The target is the signal recognition particle 19 kDa protein from Candidatus Bathyarchaeota archaeon, or possibly one domain of it. Its binding site spans helices and loops and is rich in lysine and arginine.

Target sequence: MGLKRPNRQIIWPSNIDSTKTRLQGRKIPLPRAIRQPSLKEVVEAARALELDPQPTEKAAKPGTTWDKTGYIEIKKTGSKIQTLKGIAGEVAKIRQRQIPPPPIQAKKR

Starting binder, a 74-residue minibinder: SNFAEMRARRDLENMIEYLEDLIEDPNADPEDLKDFEDMAAEFEALMAKYPISEELREGYRKKVAEFKKKFLGQ

From the binder's first helix, Glu17, Asp21 and Glu24 reach toward target Lys27, Lys76 and Lys80. The following loop and second helix bring binder Asp29, Asp32 and Asp35 to target Arg22, Arg32 and Lys85.

All structures and outcomes here are computed, and none comes from an assay. Each step makes one or two swaps in the running best, which begins as the starting binder.

## Step 1: D21V

Carrying D21V, the modelled complex appears far less stable than the running best. Binder Asp21 forms a salt bridge with target Lys27 and rests against Lys80 and Ile81. The valine variant has no reliable placement, plausibly because that charge pair is gone, and is dropped.

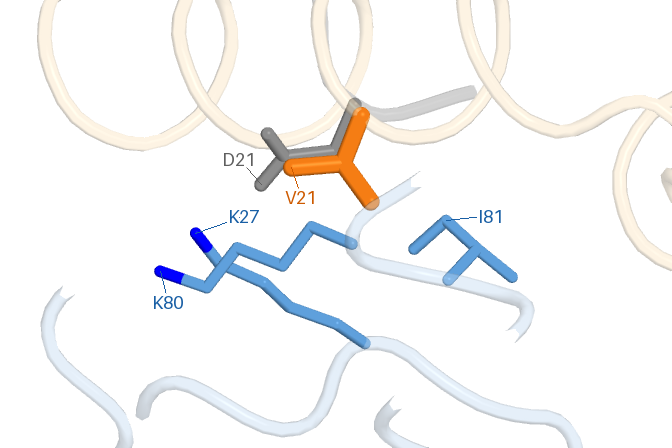
D21V overlaid on the earlier pose, with the old side chain gray, the new one orange, and target Lys27, Lys80 and Ile81 blue. In every panel, a dashed line is a polar contact in that particular model; the discussion ignores those that don't recur across predictions.

## Step 2: D21M and D35E

Swap in D21M and D35E and the binder ends up much weaker in the prediction. Methionine cannot replace the salt bridge to target Lys27, while glutamate keeps but lengthens the acid facing target Arg22. Step 1 suggests that losing binder Asp21 could suffice to explain this.

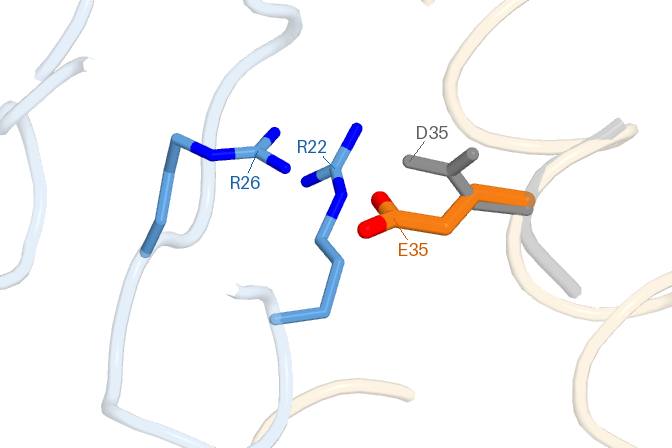
D35E superposed on the earlier pose, beside target Arg22 and Arg26.

## Step 3: D21Y and P26T

Carrying D21Y and P26T, the binder is expected to be far weaker than the running best. A bulky neutral ring replaces the acid paired with target Lys27. Binder Pro26 only grazes target Ser79 but may stiffen its own loop, so either swap could contribute.

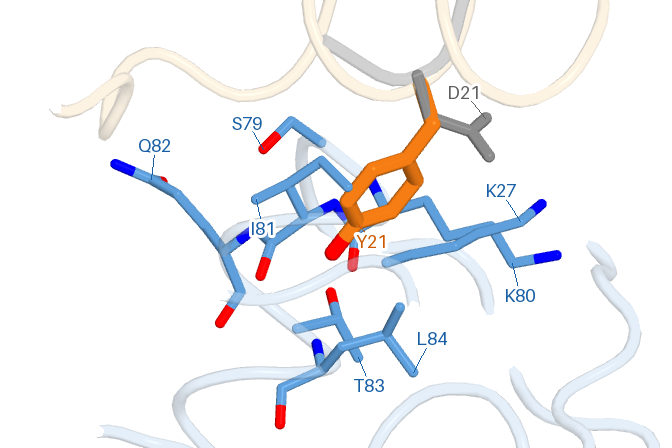
D21Y on the earlier pose, among target residues including Lys27, Lys80 and Ile81.

## Step 4: L22M and D32E

When it comes to L22M and D32E, predicted binding gets much worse. Binder Leu22 brushes target Ile81, while binder Asp32 lies against target Pro29 and pairs with Lys85. Both swaps are chemically mild, and the contacts do not explain why the variant cannot be placed reliably.

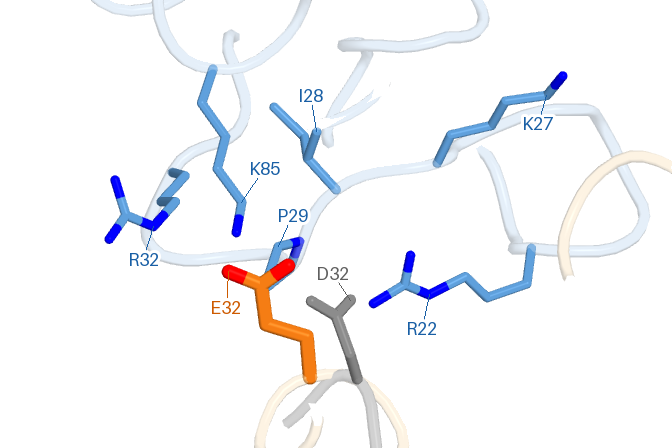
D32E overlaid on the earlier pose, near target Pro29, Arg32 and Lys85.

## Step 5: L22I and E24V

Introducing L22I and E24V decreases the binder's computed affinity. Binder Glu24 pairs with target Lys76 and leans on Ser79, and valine has no charge to offer there. Both new side chains also branch close to the backbone, which may strain the first helix.

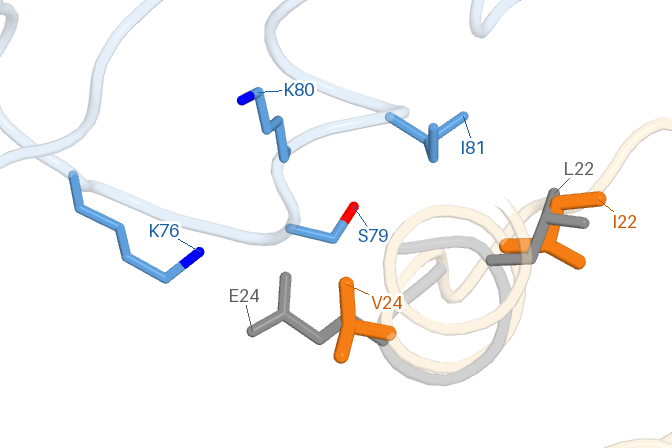
E24V and L22I on the earlier pose, with target Lys76, Ser79, Lys80 and Ile81.

## Step 6: E24Q and E31R

Relative to the running best, E24Q with E31R is predicted to bind far worse. Glutamine neutralizes the partner of target Lys76, and arginine replaces an acid lying against target Pro29. Together they make the binder more positive, which probably suits this basic site poorly.

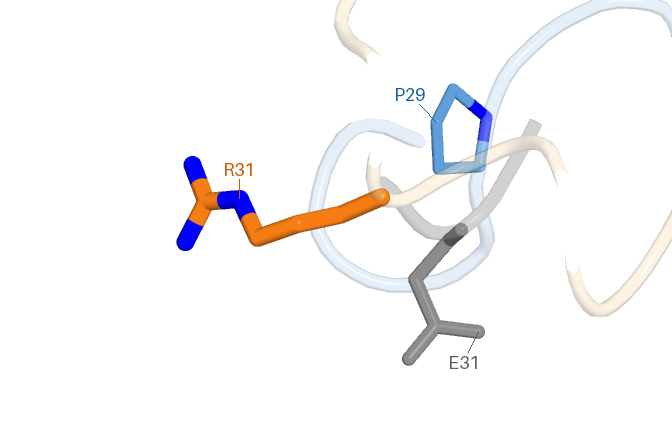
E31R superposed on the earlier pose, next to target Pro29.

## Step 7: E24H and D29K

Carrying E24H and D29K, the computed complex appears much less stable. Binder Asp29, in the loop, bridges to target Arg32 and Lys85, where lysine would face like charges. Histidine, mostly neutral, is also a poor partner for target Lys76. The two effects cannot be separated here.

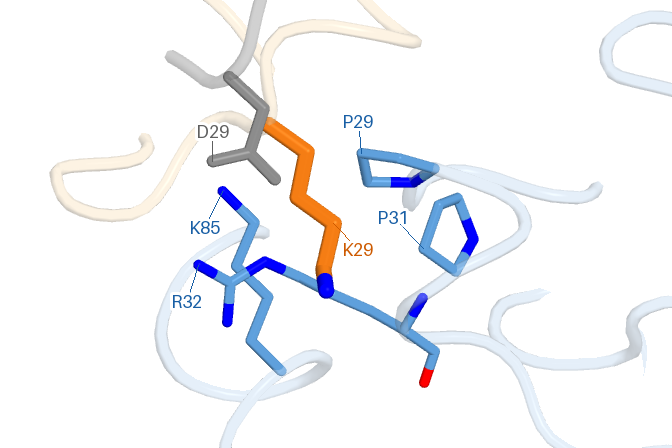
D29K on the earlier pose, near target Pro29, Arg32 and Lys85.

## Step 8: D29S

Swap in D29S alone and the modelled binder ends up far weaker. Serine is small and polar but cannot form salt bridges with target Arg32 and Lys85, and no dependable pose emerges. Simply removing this acid, without reversing its charge, seems costly.

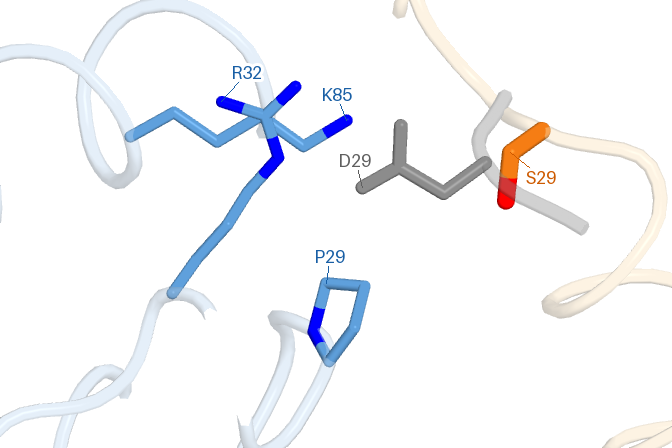
D29S overlaid on the earlier pose, with target Pro29, Arg32 and Lys85.

## Step 9: R10Y and E24K

Carrying R10Y and E24K, the binder is predicted to be weaker than the running best. Binder Arg10 rests on target Gly63, and whether tyrosine could do likewise is unclear without a trustworthy pose. The new lysine may be repelled by target Lys76.

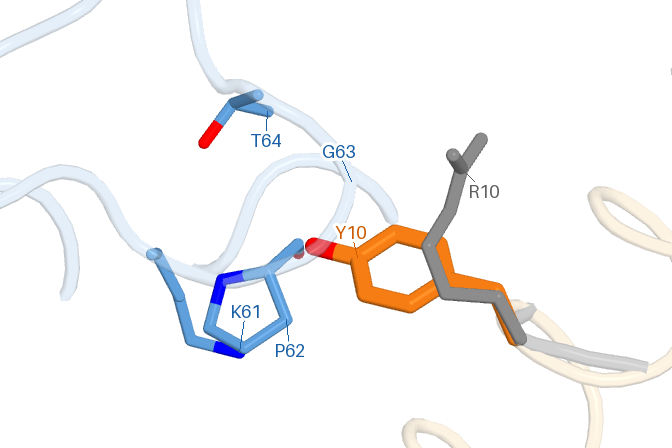
R10Y on the earlier pose, beside target Lys61, Pro62, Gly63 and Thr64.

## Step 10: E17F and E42R

With E17F and E42R, computed binding gets much worse. Phenylalanine removes the acid that pairs with target Lys27 and Lys80. Binder Glu42 only skims target Leu23, but arginine there adds positive charge near a basic surface. Either swap may be responsible.

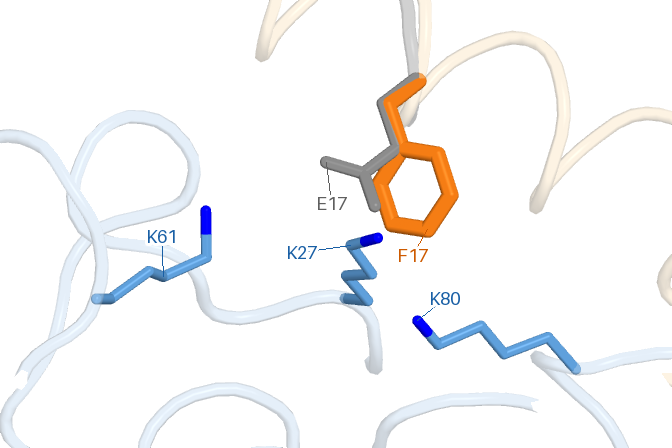
E17F superposed on the earlier pose, with target Lys27, Lys61 and Lys80.

## Step 11: P26Q and D32Y

Introducing P26Q and D32Y leaves predicted affinity about unchanged. Binder Tyr32 trades the aspartate's contacts with target Pro29 and Lys85 for packing against Ile81, and binder Gln26 makes no lasting contact. Binder Arg7 and Arg10 gain contacts with target Gly63 and Pro62 respectively, while binder Asp29 loses its bridge to target Arg32. Gains and losses may cancel, and neither swap is kept.

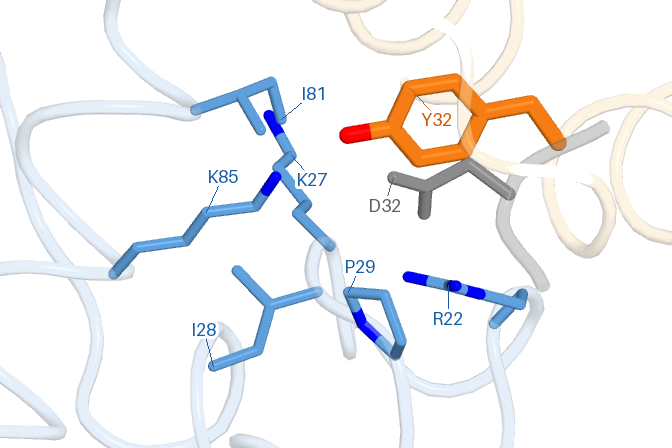
D32Y among target residues including Pro29, Ile81 and Lys85.

## Step 12: E24T

Relative to the running best, E24T is expected to bind worse. This lone swap takes away the acid paired with target Lys76, and the pose becomes uncertain. The lost charge is a likely cause, consistent with every earlier swap at binder Glu24.

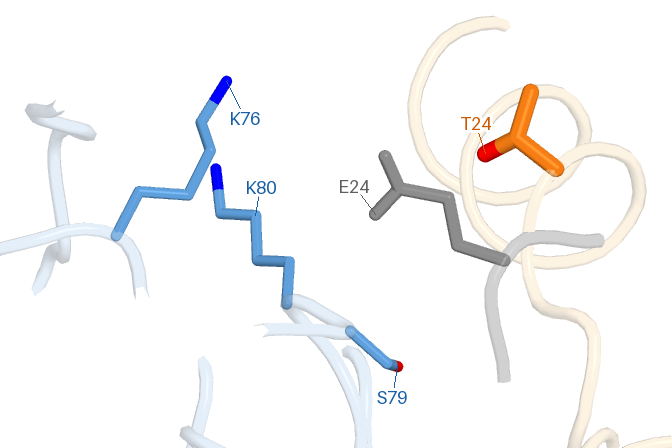
E24T beside target Lys76, Ser79 and Lys80.

## Step 13: N27Y and D29N

Carrying N27Y and D29N, the predicted complex appears far less stable. Binder Asn27 has only glancing contact with target Gln82 and Lys85. D29N keeps the shape but not the charge that meets target Arg32 and Lys85, echoing step 8, though the tyrosine may also matter.

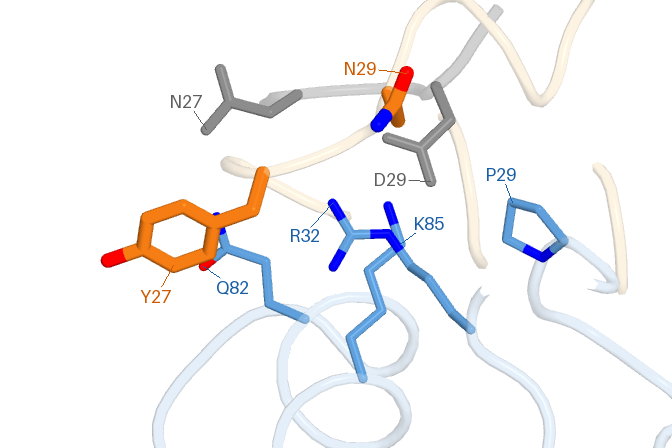
N27Y and D29N on the earlier pose, near target Arg32, Gln82 and Lys85.

## Step 14: Y18P and D21K

Swap in Y18P and D21K and the binder is computed to end up much weaker. Proline removes a ring lying against target Arg22 and Lys27 and probably disrupts the first helix. The new lysine would face target Lys27 with a like charge.

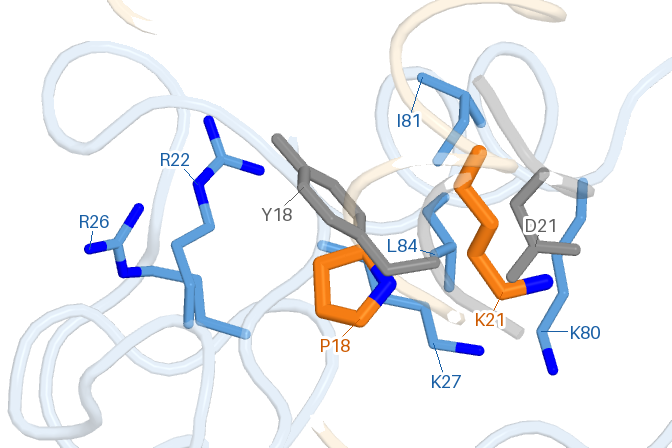
Y18P and D21K overlaid on the earlier pose, near target Arg22, Lys27 and Lys80.

## Step 15: E24T and D32Q

Carrying E24T and D32Q, the modelled binder is weaker than the running best, which is still the starting design. The acids paired with target Lys76 and Lys85 both become neutral. E24T alone fares similarly, so no clear cost can be assigned to D32Q.

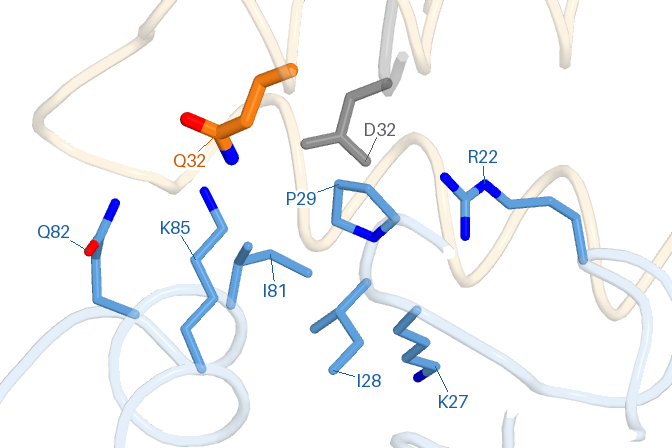
D32Q among target residues including Pro29, Gln82 and Lys85.

## Step 16: D11G

When it comes to D11G, predicted binding gets better. Binder Asp11, in the first helix, has no persistent target contact, whereas glycine lightly touches target Leu23. Binder Asn14 gains a hydrogen bond to that leucine's backbone, and binder Leu46 settles against it too. Removing the side chain may allow a closer approach. D11G is carried forward.

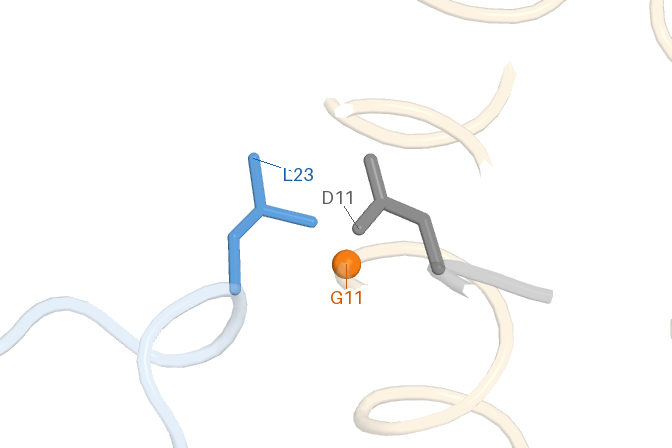
D11G next to target Leu23.

## Step 17: D25L and D32L

Introducing D25L and D32L into the new running best decreases its computed affinity. In that design, binder Asp25 hydrogen bonds to target Ser79 and Gln82, while leucine only rests against Ile81 and Gln82. Binder Leu32 gives up the bridge to target Lys85 and finds no stable partner. New contacts from binder Glu24 to target Ser79 and the Lys80 backbone apparently do not compensate, and both swaps are dropped.

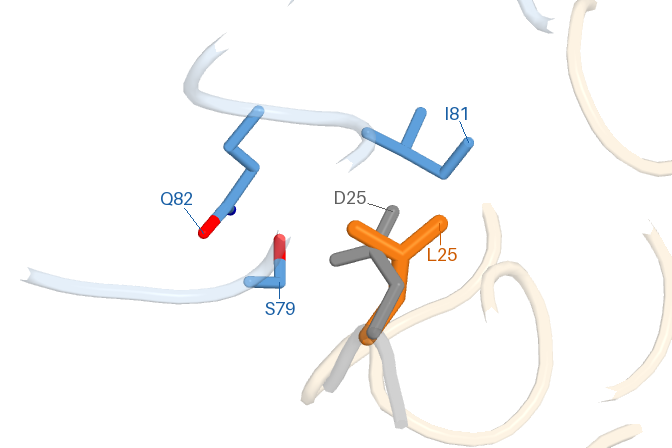
D25L with target Ser79, Ile81 and Gln82.

## Step 18: E13M and D35F

Relative to the running best, E13M with D35F is predicted to bind far better. Binder Asp35, in the second helix, pairs with target Arg22 and touches Pro29. Phenylalanine gives up that charge but spreads across target Arg22, Arg26, Lys27, Ile28 and Pro29. Binder position 13 has no steady contact before or after, so the ring's packing is the likelier cause, although no variant isolates it.

Elsewhere, binder Glu31 gains a bridge to target Lys85, binder Asp32 a hydrogen bond to target Gln82, and binder Asp38 packing against target Arg22. Binder Tyr18, Asp25 and Asp29 lose contacts with target Arg22, Ile81 and Arg32 respectively. Both swaps are carried forward.

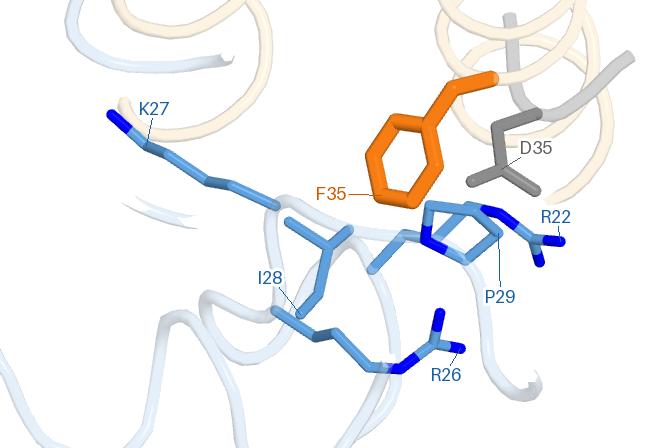
D35F with target Arg22, Arg26, Lys27, Ile28 and Pro29.

## Step 19: E17D and D38E

Carrying E17D and D38E, the modelled complex appears far less stable than the running best. The acids keep their respective bridges to target Lys27 and Arg22, but binder Glu38 no longer lies against that arginine. Binder Asn14, Glu31 and Asp32 also lose polar links to target Lys61, Lys85 and Gln82 respectively. Changing side-chain length may shift the whole binder, and neither swap is kept.

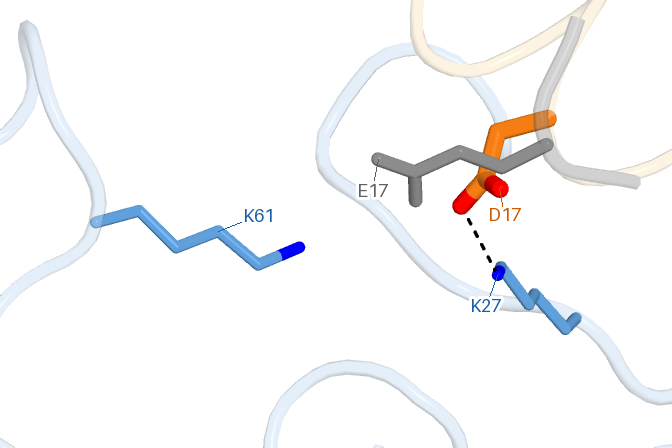
E17D beside target Lys27 and Lys61.

## The final design

The overall best is the step 18 design, carrying D11G, E13M and D35F. It is predicted to bind far better than the start, with a confidently modelled interface.

Final sequence: SNFAEMRARRGLMNMIEYLEDLIEDPNADPEDLKFFEDMAAEFEALMAKYPISEELREGYRKKVAEFKKKFLGQ

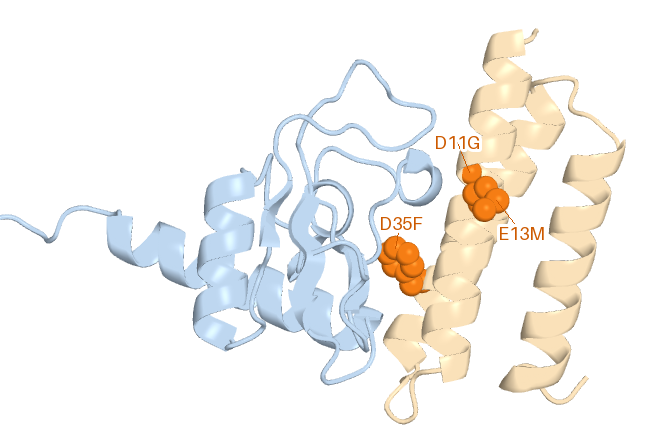
The whole final complex, with the target pale blue, the binder pale orange and side chains that differ from the start as orange spheres.

## What this target wants

The predictions favor an acidic binder face matched to the site's positive charges. Binder Glu17 and Asp21 pair with target Lys27, binder Glu24 with target Lys76, and binder Asp29 with target Lys85. Single swaps support keeping the acids at 21, 24 and 29. Binder Glu31 and Asp32 also meet target Lys85, though tyrosine at 32 is tolerated alongside P26Q, and binder Asp38 and Glu42 hold target Arg22.

Between the charges, the predictions favor close packing: glycine at binder position 11 near target Leu23, and probably an aromatic ring at 35 against the target loop from Arg26 to Pro29. Binder Met15 and Phe43 cover target Leu23, while binder Tyr18 and Leu22 cover target Ile81.

They argue against neutralizing or reversing the acids at 21, 24 and 29 and, less directly, against extra positive charge at the interface or proline within the first helix. Even exchanges between aspartate and glutamate deserve caution, since every variant containing one, always with a second swap, is predicted to bind far worse.